# Mutating a minibinder against an N4 Gp49 family phage protein

The target is a phage protein of the N4 Gp49/phage Sf6 gene 66 family, from Pseudomonadota.

Target sequence: MSKDEQAIEAEIQAKGLNAPRLSPEKIDAVITGEDYHVFPGTTLTVCCLKLKNGFTVTGESAAASPENFDVEIGKKIARSNARDKIWALEGYALREKLAA

Starting binder: GEAERREAARELNILEILVEMYREYAERGEPPPGREQFENVAEEAIDHLERLVPFFPERAKLRIAELYELLAQFNPDSPEAEEWLRRARAARAS

Modelled complex:
């Protein structure tokens, strides 16, 4: 959970505002698959996360130089970036539902 | 061969999704997640797209141009922004 997310969560609890909202566990629960592609001859790694609703979200990583490239670190960064895009999408979708 | 072209098509599809997602962030005026990585990502993606041009010249060149435009859009104060825009125009004209 990001530092900003932790601060918001603490304010919600302090004010007793318990309406439905996104959580790290809810975001991870919507992921139904993950795939990776490391583009040959580059440091570019793309993580594709498949969601329950059938959509795919991508996250990306690349090193500034080949000597700093590590495949496993690249995959972890790419996945984290893809997951962060899901968090933004799920928060937006929830706000639309509540405003309807 | 055919297998090589099929893999090139798969890789181009992945890169097109990548470009479309960043363009959506640019249209909203929002920085994308992993913003600090974007310059490296875009440069590596462009490099790979150049290798895809022999298979899918129109699609690959379009995505190269769009990535250069995104580089300039996300880094408007960069001393490289004018060069990126020149390269985007060259890719669209090629």
């Amino acid at each position: 959970m990001s530092k900003d997310e932790q601060a918001i969560e603490a304010e919600i609890q302090a004010k007793g505002l318990n309406a439905p909202r996104l959580s790290p566990e809810k975001i991870d629960a919507v992921i139904t698959g993950e795939d990776y592609h490391v583009f040959p001859g580059t440091t570019l790694t793309v993580c594709c996360l498949k969601l329950k609703n059938g959509f795919t979200v991508t996250g990306e990583s690349a090193a500034a130089s080949p000597e700093n490239f590590d495949v496993e670190i690249g995959k972890k960064i790419a996945r984290s970036n893809a997951r962060d895009k899901i968090w933004a999408l799920e928060g937006y979708a929830l706000r639309e539902k509540l405003a309807a | 061969g055919e297998a090589e072209r099929r893999e090139a098509a798969r890789e181009l599809n992945i890169l097109e999704i990548l470009v479309e997602m960043y363009r959506e962030y640019a249209e909203r005026g929002e920085p994308p997640p992993g913003r600090e990585q974007f310059e490296n990502v875009a440069e590596e993606a462009i490099d790979h797209l150049e290798r895809l041009v022999p298979f899918f010249p129109e699609r690959a060149k379009l995505r190269i141009a769009e990535l250069y435009e995104l580089l300039a859009q996300f880094n408007p104060d960069s001393p490289e922004a004018e060069e990126w825009l020149r390269r985007a125009r060259a890719a669209r004209a090629s």

All structures and effects on binding here are computed rather than measured, and reflect how a structure prediction model judges the interface.

1. What does Val41Asp do to the binder's second helix, where valine rests against the target's Leu44, Glu60 and Ser61? It is predicted to be very damaging, and the binder cannot be placed reliably. Aspartate probably loses the hydrophobic contact with Leu44 while repelling Glu60.

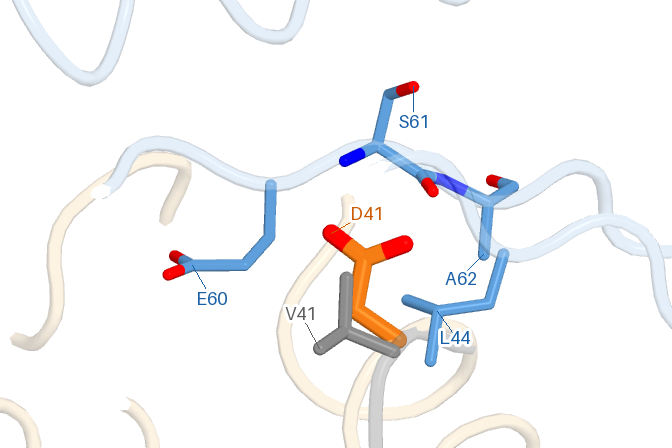
Val41Asp overlaid on the earlier pose near target Leu44, Glu60 and Ser61, with the old side chain gray, the new one orange and target residues blue. Dashes in these pictures mark polar contacts in a single prediction; a bond that most other predictions lack is treated as absent in the text.

2. Can Glu11Arg reverse a charge in the binder's first helix? The glutamate hydrogen-bonds to target His37 and lies against both that ring and Phe39. The modelled interaction gets much weaker, with no dependable pose. Arginine may be unable to replace glutamate as a hydrogen-bond acceptor.

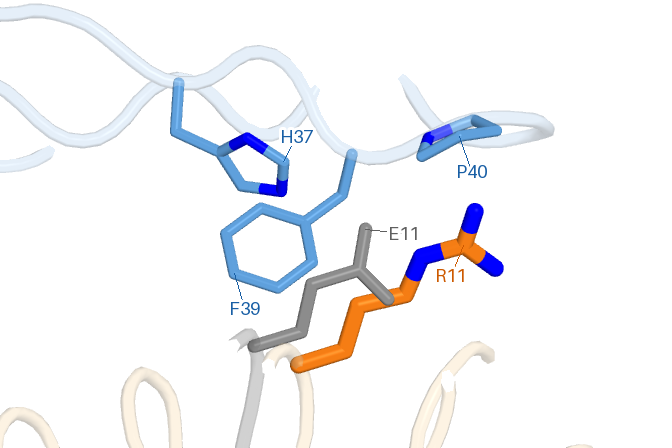
Glu11Arg beside target His37, Phe39 and Pro40.

3. Does Val41Phe, a larger hydrophobic group, suit the valine's spot against target Leu44, Glu60 and Ser61? The mutation is predicted to be severely damaging and leaves the docking uncertain. Size seems to matter here as well as polarity.

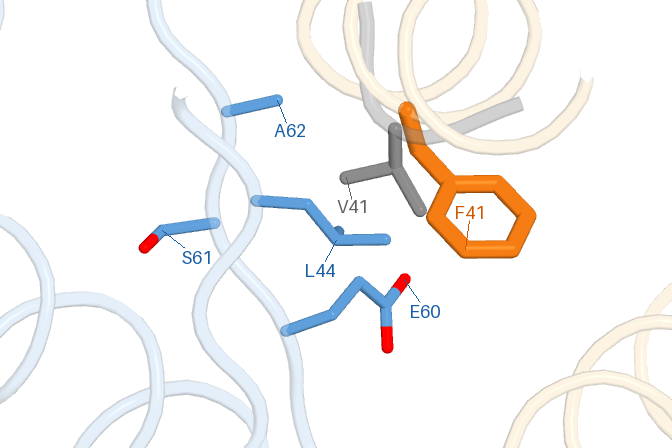
Val41Phe beside target Leu44, Glu60 and Ser61.

4. What if Leu15Glu puts an acid where the first helix meets target Phe39? The modelled interaction becomes far weaker, and no convincing complex emerges. A carboxylate is probably a poor substitute for leucine's nonpolar cover of the ring.

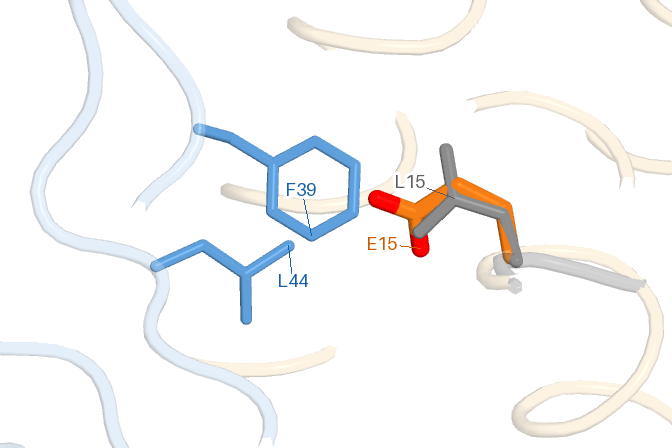
Leu15Glu overlaid on the earlier pose near target Phe39 and Leu44.

5. How does Ile14Phe fare in the first helix, where isoleucine nestles among target His37, Phe39 and Val46? It is predicted to be highly damaging, leaving the binder's position unresolved. The rigid ring may not fit a space that suits a smaller, branched chain.

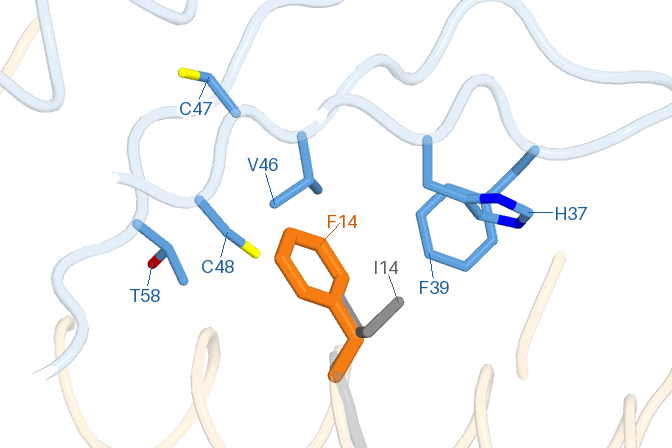
Ile14Phe overlaid on the earlier pose near target His37, Phe39, Val46 and Cys48.

6. Can Glu11Met substitute a nonpolar chain for the glutamate at target His37 and Phe39? The modelled interaction gets weaker and lacks a trustworthy pose. Methionine could still lie against the rings, but probably cannot replace the hydrogen bond.

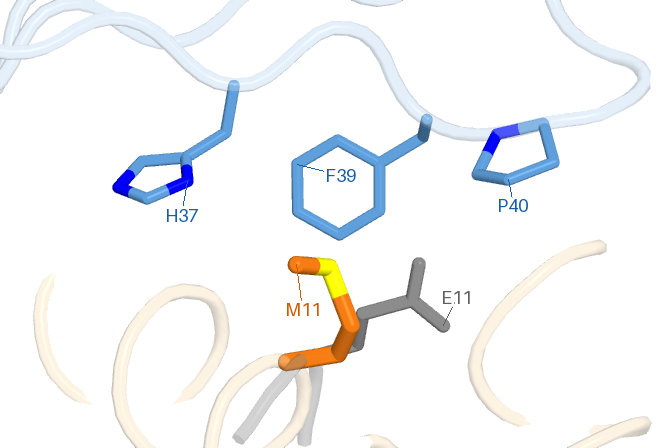
Glu11Met beside target His37, Phe39 and Pro40.

7. Does Glu80Lys matter, given that this fourth-helix glutamate has no consistent contact with the target? It is predicted to be damaging, and the binding arrangement is uncertain. The contacts do not explain this result.

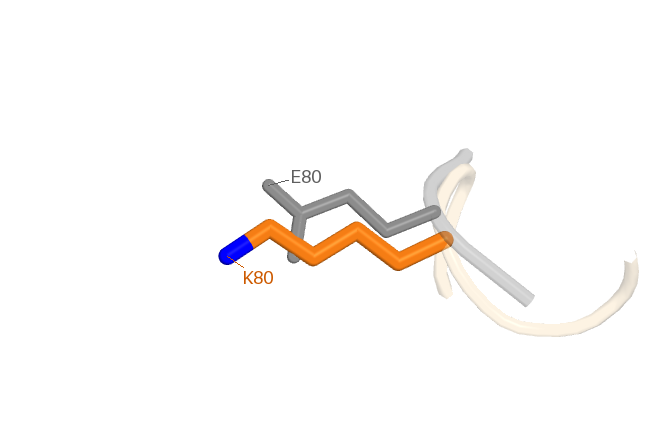
Glu80Lys, with no target residue close enough to draw.

8. What happens when Glu44Asp shortens an acid in the second helix? The glutamate touches target Thr42 and hydrogen-bonds to the side chain and backbone of Thr43. The modelled interaction weakens, with no reliable placement. The shorter chain may hold its charge near the target loop without reaching the same partners.

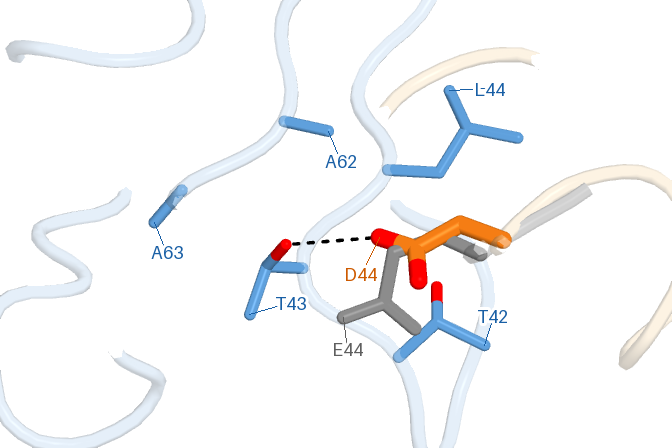
Glu44Asp beside target Thr42, Thr43 and Leu44.

9. What does Gly34Gln do in a binder loop that only grazes target Asn81? This variant is predicted to be damaging and yields no clear pose. The loop may need glycine's small size or backbone flexibility.

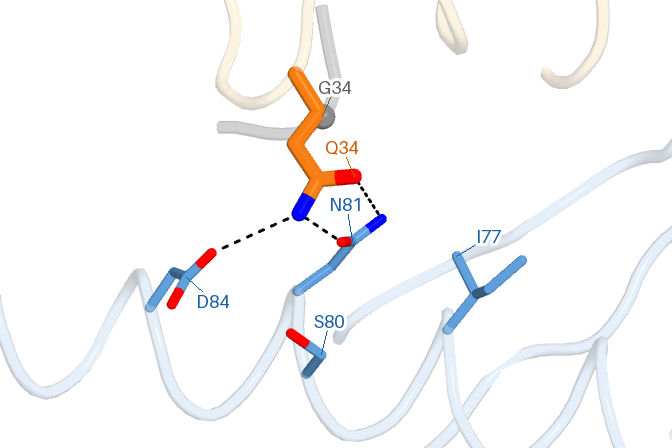
Gly34Gln near target Ile77, Asn81 and Asp84.

10. How does Asn40Asp affect the second helix, where asparagine lies against target Ala62 and Ala64? It is predicted to be advantageous and enters the working design. Aspartate keeps both contacts and adds target Ala63. Elsewhere, binder Ile17 gains contact with target Thr56, while binder Glu44 loses its bond to the target's Thr43 backbone. The benefit may come from a small reseating of the binder, since the alanines offer no opposite charge.

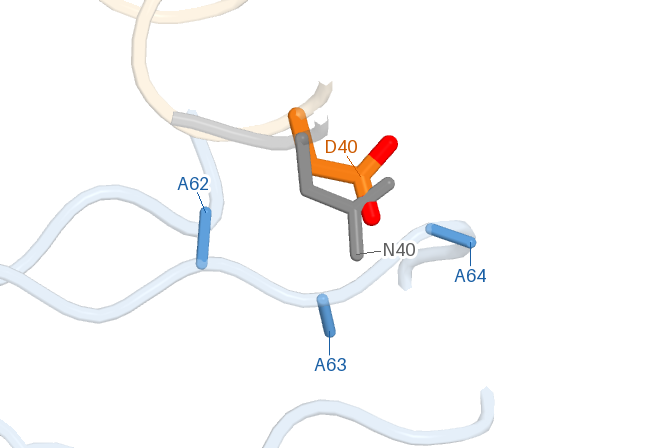
Asn40Asp beside target Ala62, Ala63 and Ala64.

11. What do Gln37Ile and Val41Tyr do together in the second helix? The glutamine hydrogen-bonds to the backbone of target Ala62, and the valine meets target Leu44, Glu60 and Ser61. The modelled interaction is much weaker than the working design's, with no credible pose. Tyrosine's bulk is a plausible cause, given Val41Phe, but the two mutations are not separated.

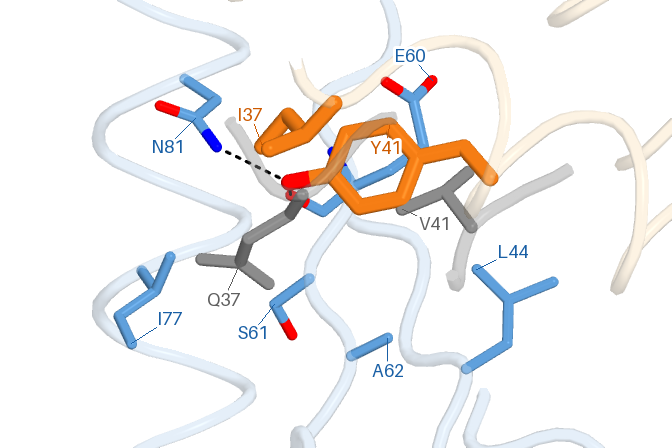
Gln37Ile and Val41Tyr near target Leu44, Glu60, Ala62 and Ile77.

12. Can Glu11Gln, similar in shape but neutral, stand in for the glutamate at target His37 and Phe39? It is predicted to be very damaging, and the complex is poorly defined. Together with the arginine and methionine variants, this suggests that the carboxylate itself matters.

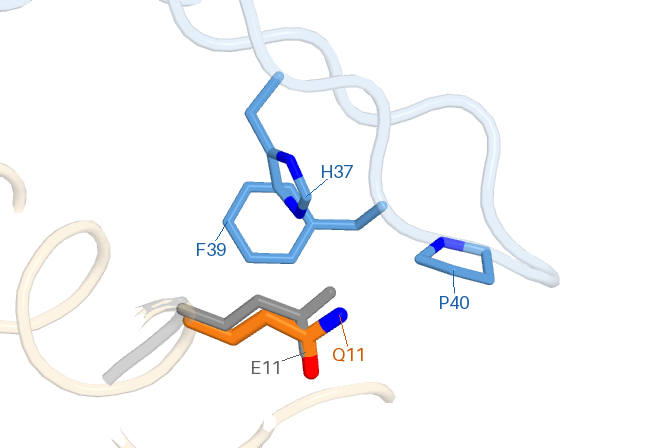
Glu11Gln beside target His37, Phe39 and Pro40.

13. What if Ala45Met extends a second-helix residue that just brushes target Leu44? The modelled interaction gets far weaker, without a settled pose. A light contact need not mean spare room, and methionine may crowd the interface or the binder's own helices.

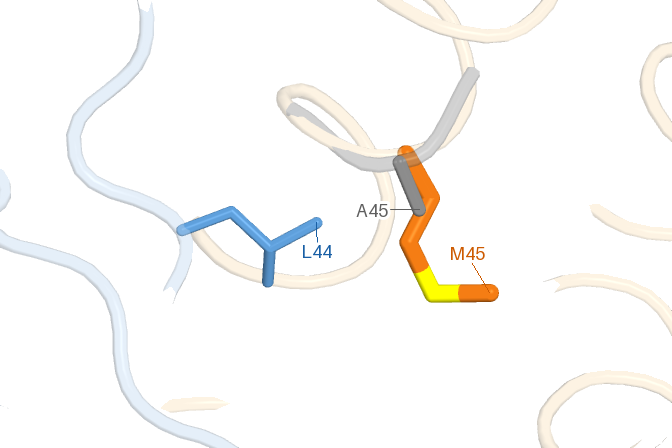
Ala45Met beside target Leu44.

14. Does Tyr25His suit the spot where the first helix leans on target Lys85? The swap is predicted to be strongly damaging, leaving the binder's placement in doubt. A smaller, more polar ring probably makes a poorer partner for lysine's hydrocarbon stem.

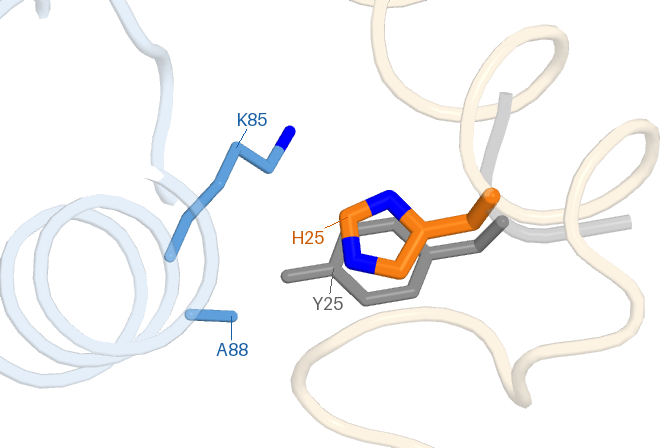
Tyr25His near target Lys85 and Ala88.

15. How does Glu11Arg behave now that the binder carries Asp40? In the working design, the glutamate still bonds to target His37 and touches Phe39. Again the modelled interaction is much weaker and has no dependable pose, consistent with a continuing need for the acid.

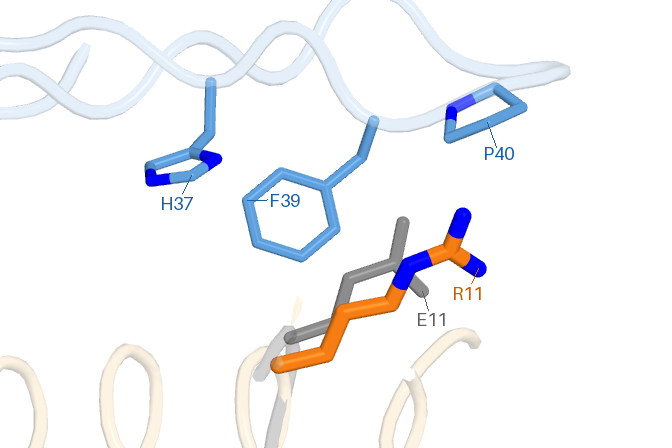
Glu11Arg near target His37, Phe39 and Pro40.

16. What does Met21Leu change in the first helix, where methionine contacts target Val57 and Lys85? The modelled interaction gets stronger, so leucine joins the working design. It keeps Val57 and trades Lys85 for target Thr58, while binder Glu44 settles against target Thr43 and regains the backbone hydrogen bond. The less flexible, branched chain may fit the target strand more neatly.

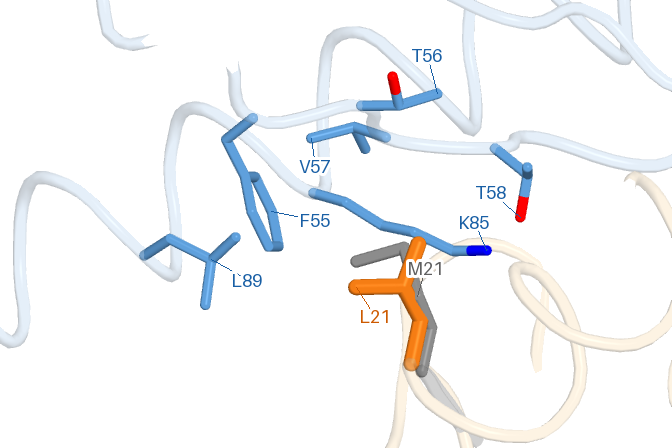
Met21Leu near target Val57, Thr58 and Lys85.

17. What follows when Gln37Leu removes the second helix's hydrogen bond to the backbone of target Ala62? The mutation is predicted to be advantageous and is carried forward. Leucine makes only glancing contacts with target Glu60, Ser61, Ala62, Ile77 and Asn81, which hardly explain the gain. It may cost less to shield from water than glutamine does.

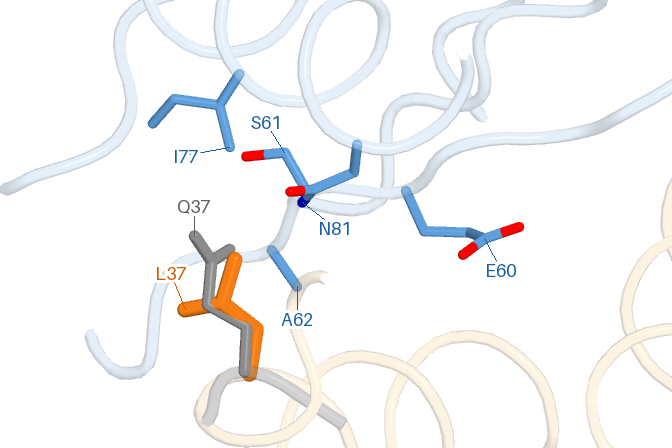
Gln37Leu near target Glu60, Ala62, Ile77 and Asn81.

18. Can Glu44Asn put a short amide in place of the acid that touches target Thr42 and Thr43 and hydrogen-bonds to the latter? The modelled interaction becomes far weaker, with the docking unresolved. Like aspartate, asparagine may leave a polar group short of its partners, and both are less suited to helices than glutamate.

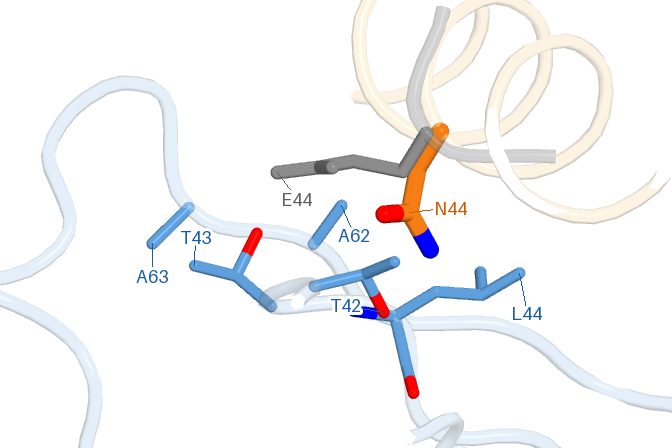
Glu44Asn overlaid on the earlier pose near target Thr42, Thr43 and Leu44.

19. What comes of pairing Tyr25Phe with Glu44Ala? The tyrosine rests on target Lys85, while the glutamate touches target Thr42 and bonds to Thr43. The pair is predicted to be advantageous, and both are kept. Phenylalanine contacts target Lys85, Ala88 and Leu89, whereas alanine only skims target Thr42 and Leu44. Broader nonpolar packing and alanine's preference for helices may both contribute, but neither mutation is tested alone. The hydrogen bonds to Thr43 appear dispensable in this combination.

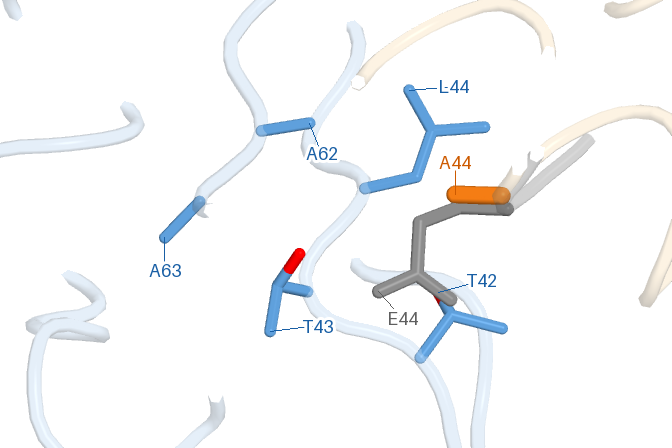
Glu44Ala beside target Thr42, Thr43 and Leu44.

The best design combines Met21Leu, Tyr25Phe, Gln37Leu, Asn40Asp and Glu44Ala. Its modelled interaction is far stronger than the starting binder's, and its interface is confidently predicted.

Final binder: GEAERREAARELNILEILVELYREFAERGEPPPGRELFEDVAEAAIDHLERLVPFFPERAKLRIAELYELLAQFNPDSPEAEEWLRRARAARAS

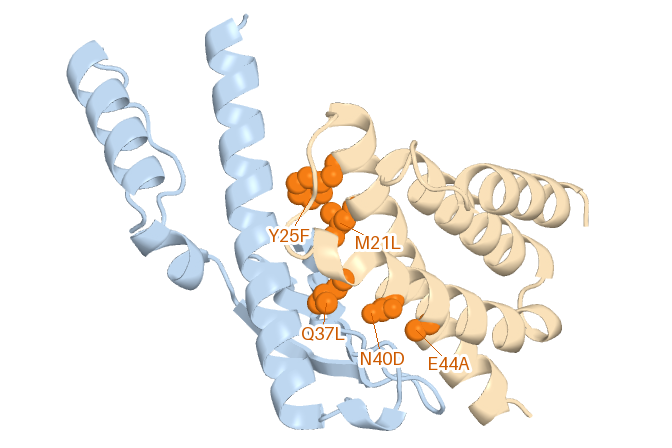
The final complex, with the target pale blue, the binder pale orange and side chains that differ from the start as orange spheres.

What does this target want from a binder? Around target His37 and Phe39, the predictions favor keeping an acid at binder position 11 and aliphatic side chains at 14 and 15. Along the target strand from Thr56 to Ser61, they favor leucine at binder position 21 and a compact valine at 41. Binder Ile17, Leu18 and Tyr22 also line that strand, while Arg10, His48 and Arg51 meet target His37, Phe39 and Pro40 respectively, though no variant tests these contacts.

Near the target loop from Ala62 to Ala64, the predictions favor binder Asp40 and Leu37. They also favor binder Phe25, which joins Pro33 against the target helix around Lys85, when paired with Ala44. They argue against aromatic bulk at binder positions 14 and 41, acids at 15 and 41, long side chains at 34 and 45, histidine at 25, short polar residues at 44, lysine at 80, and giving up the carboxylate at 11.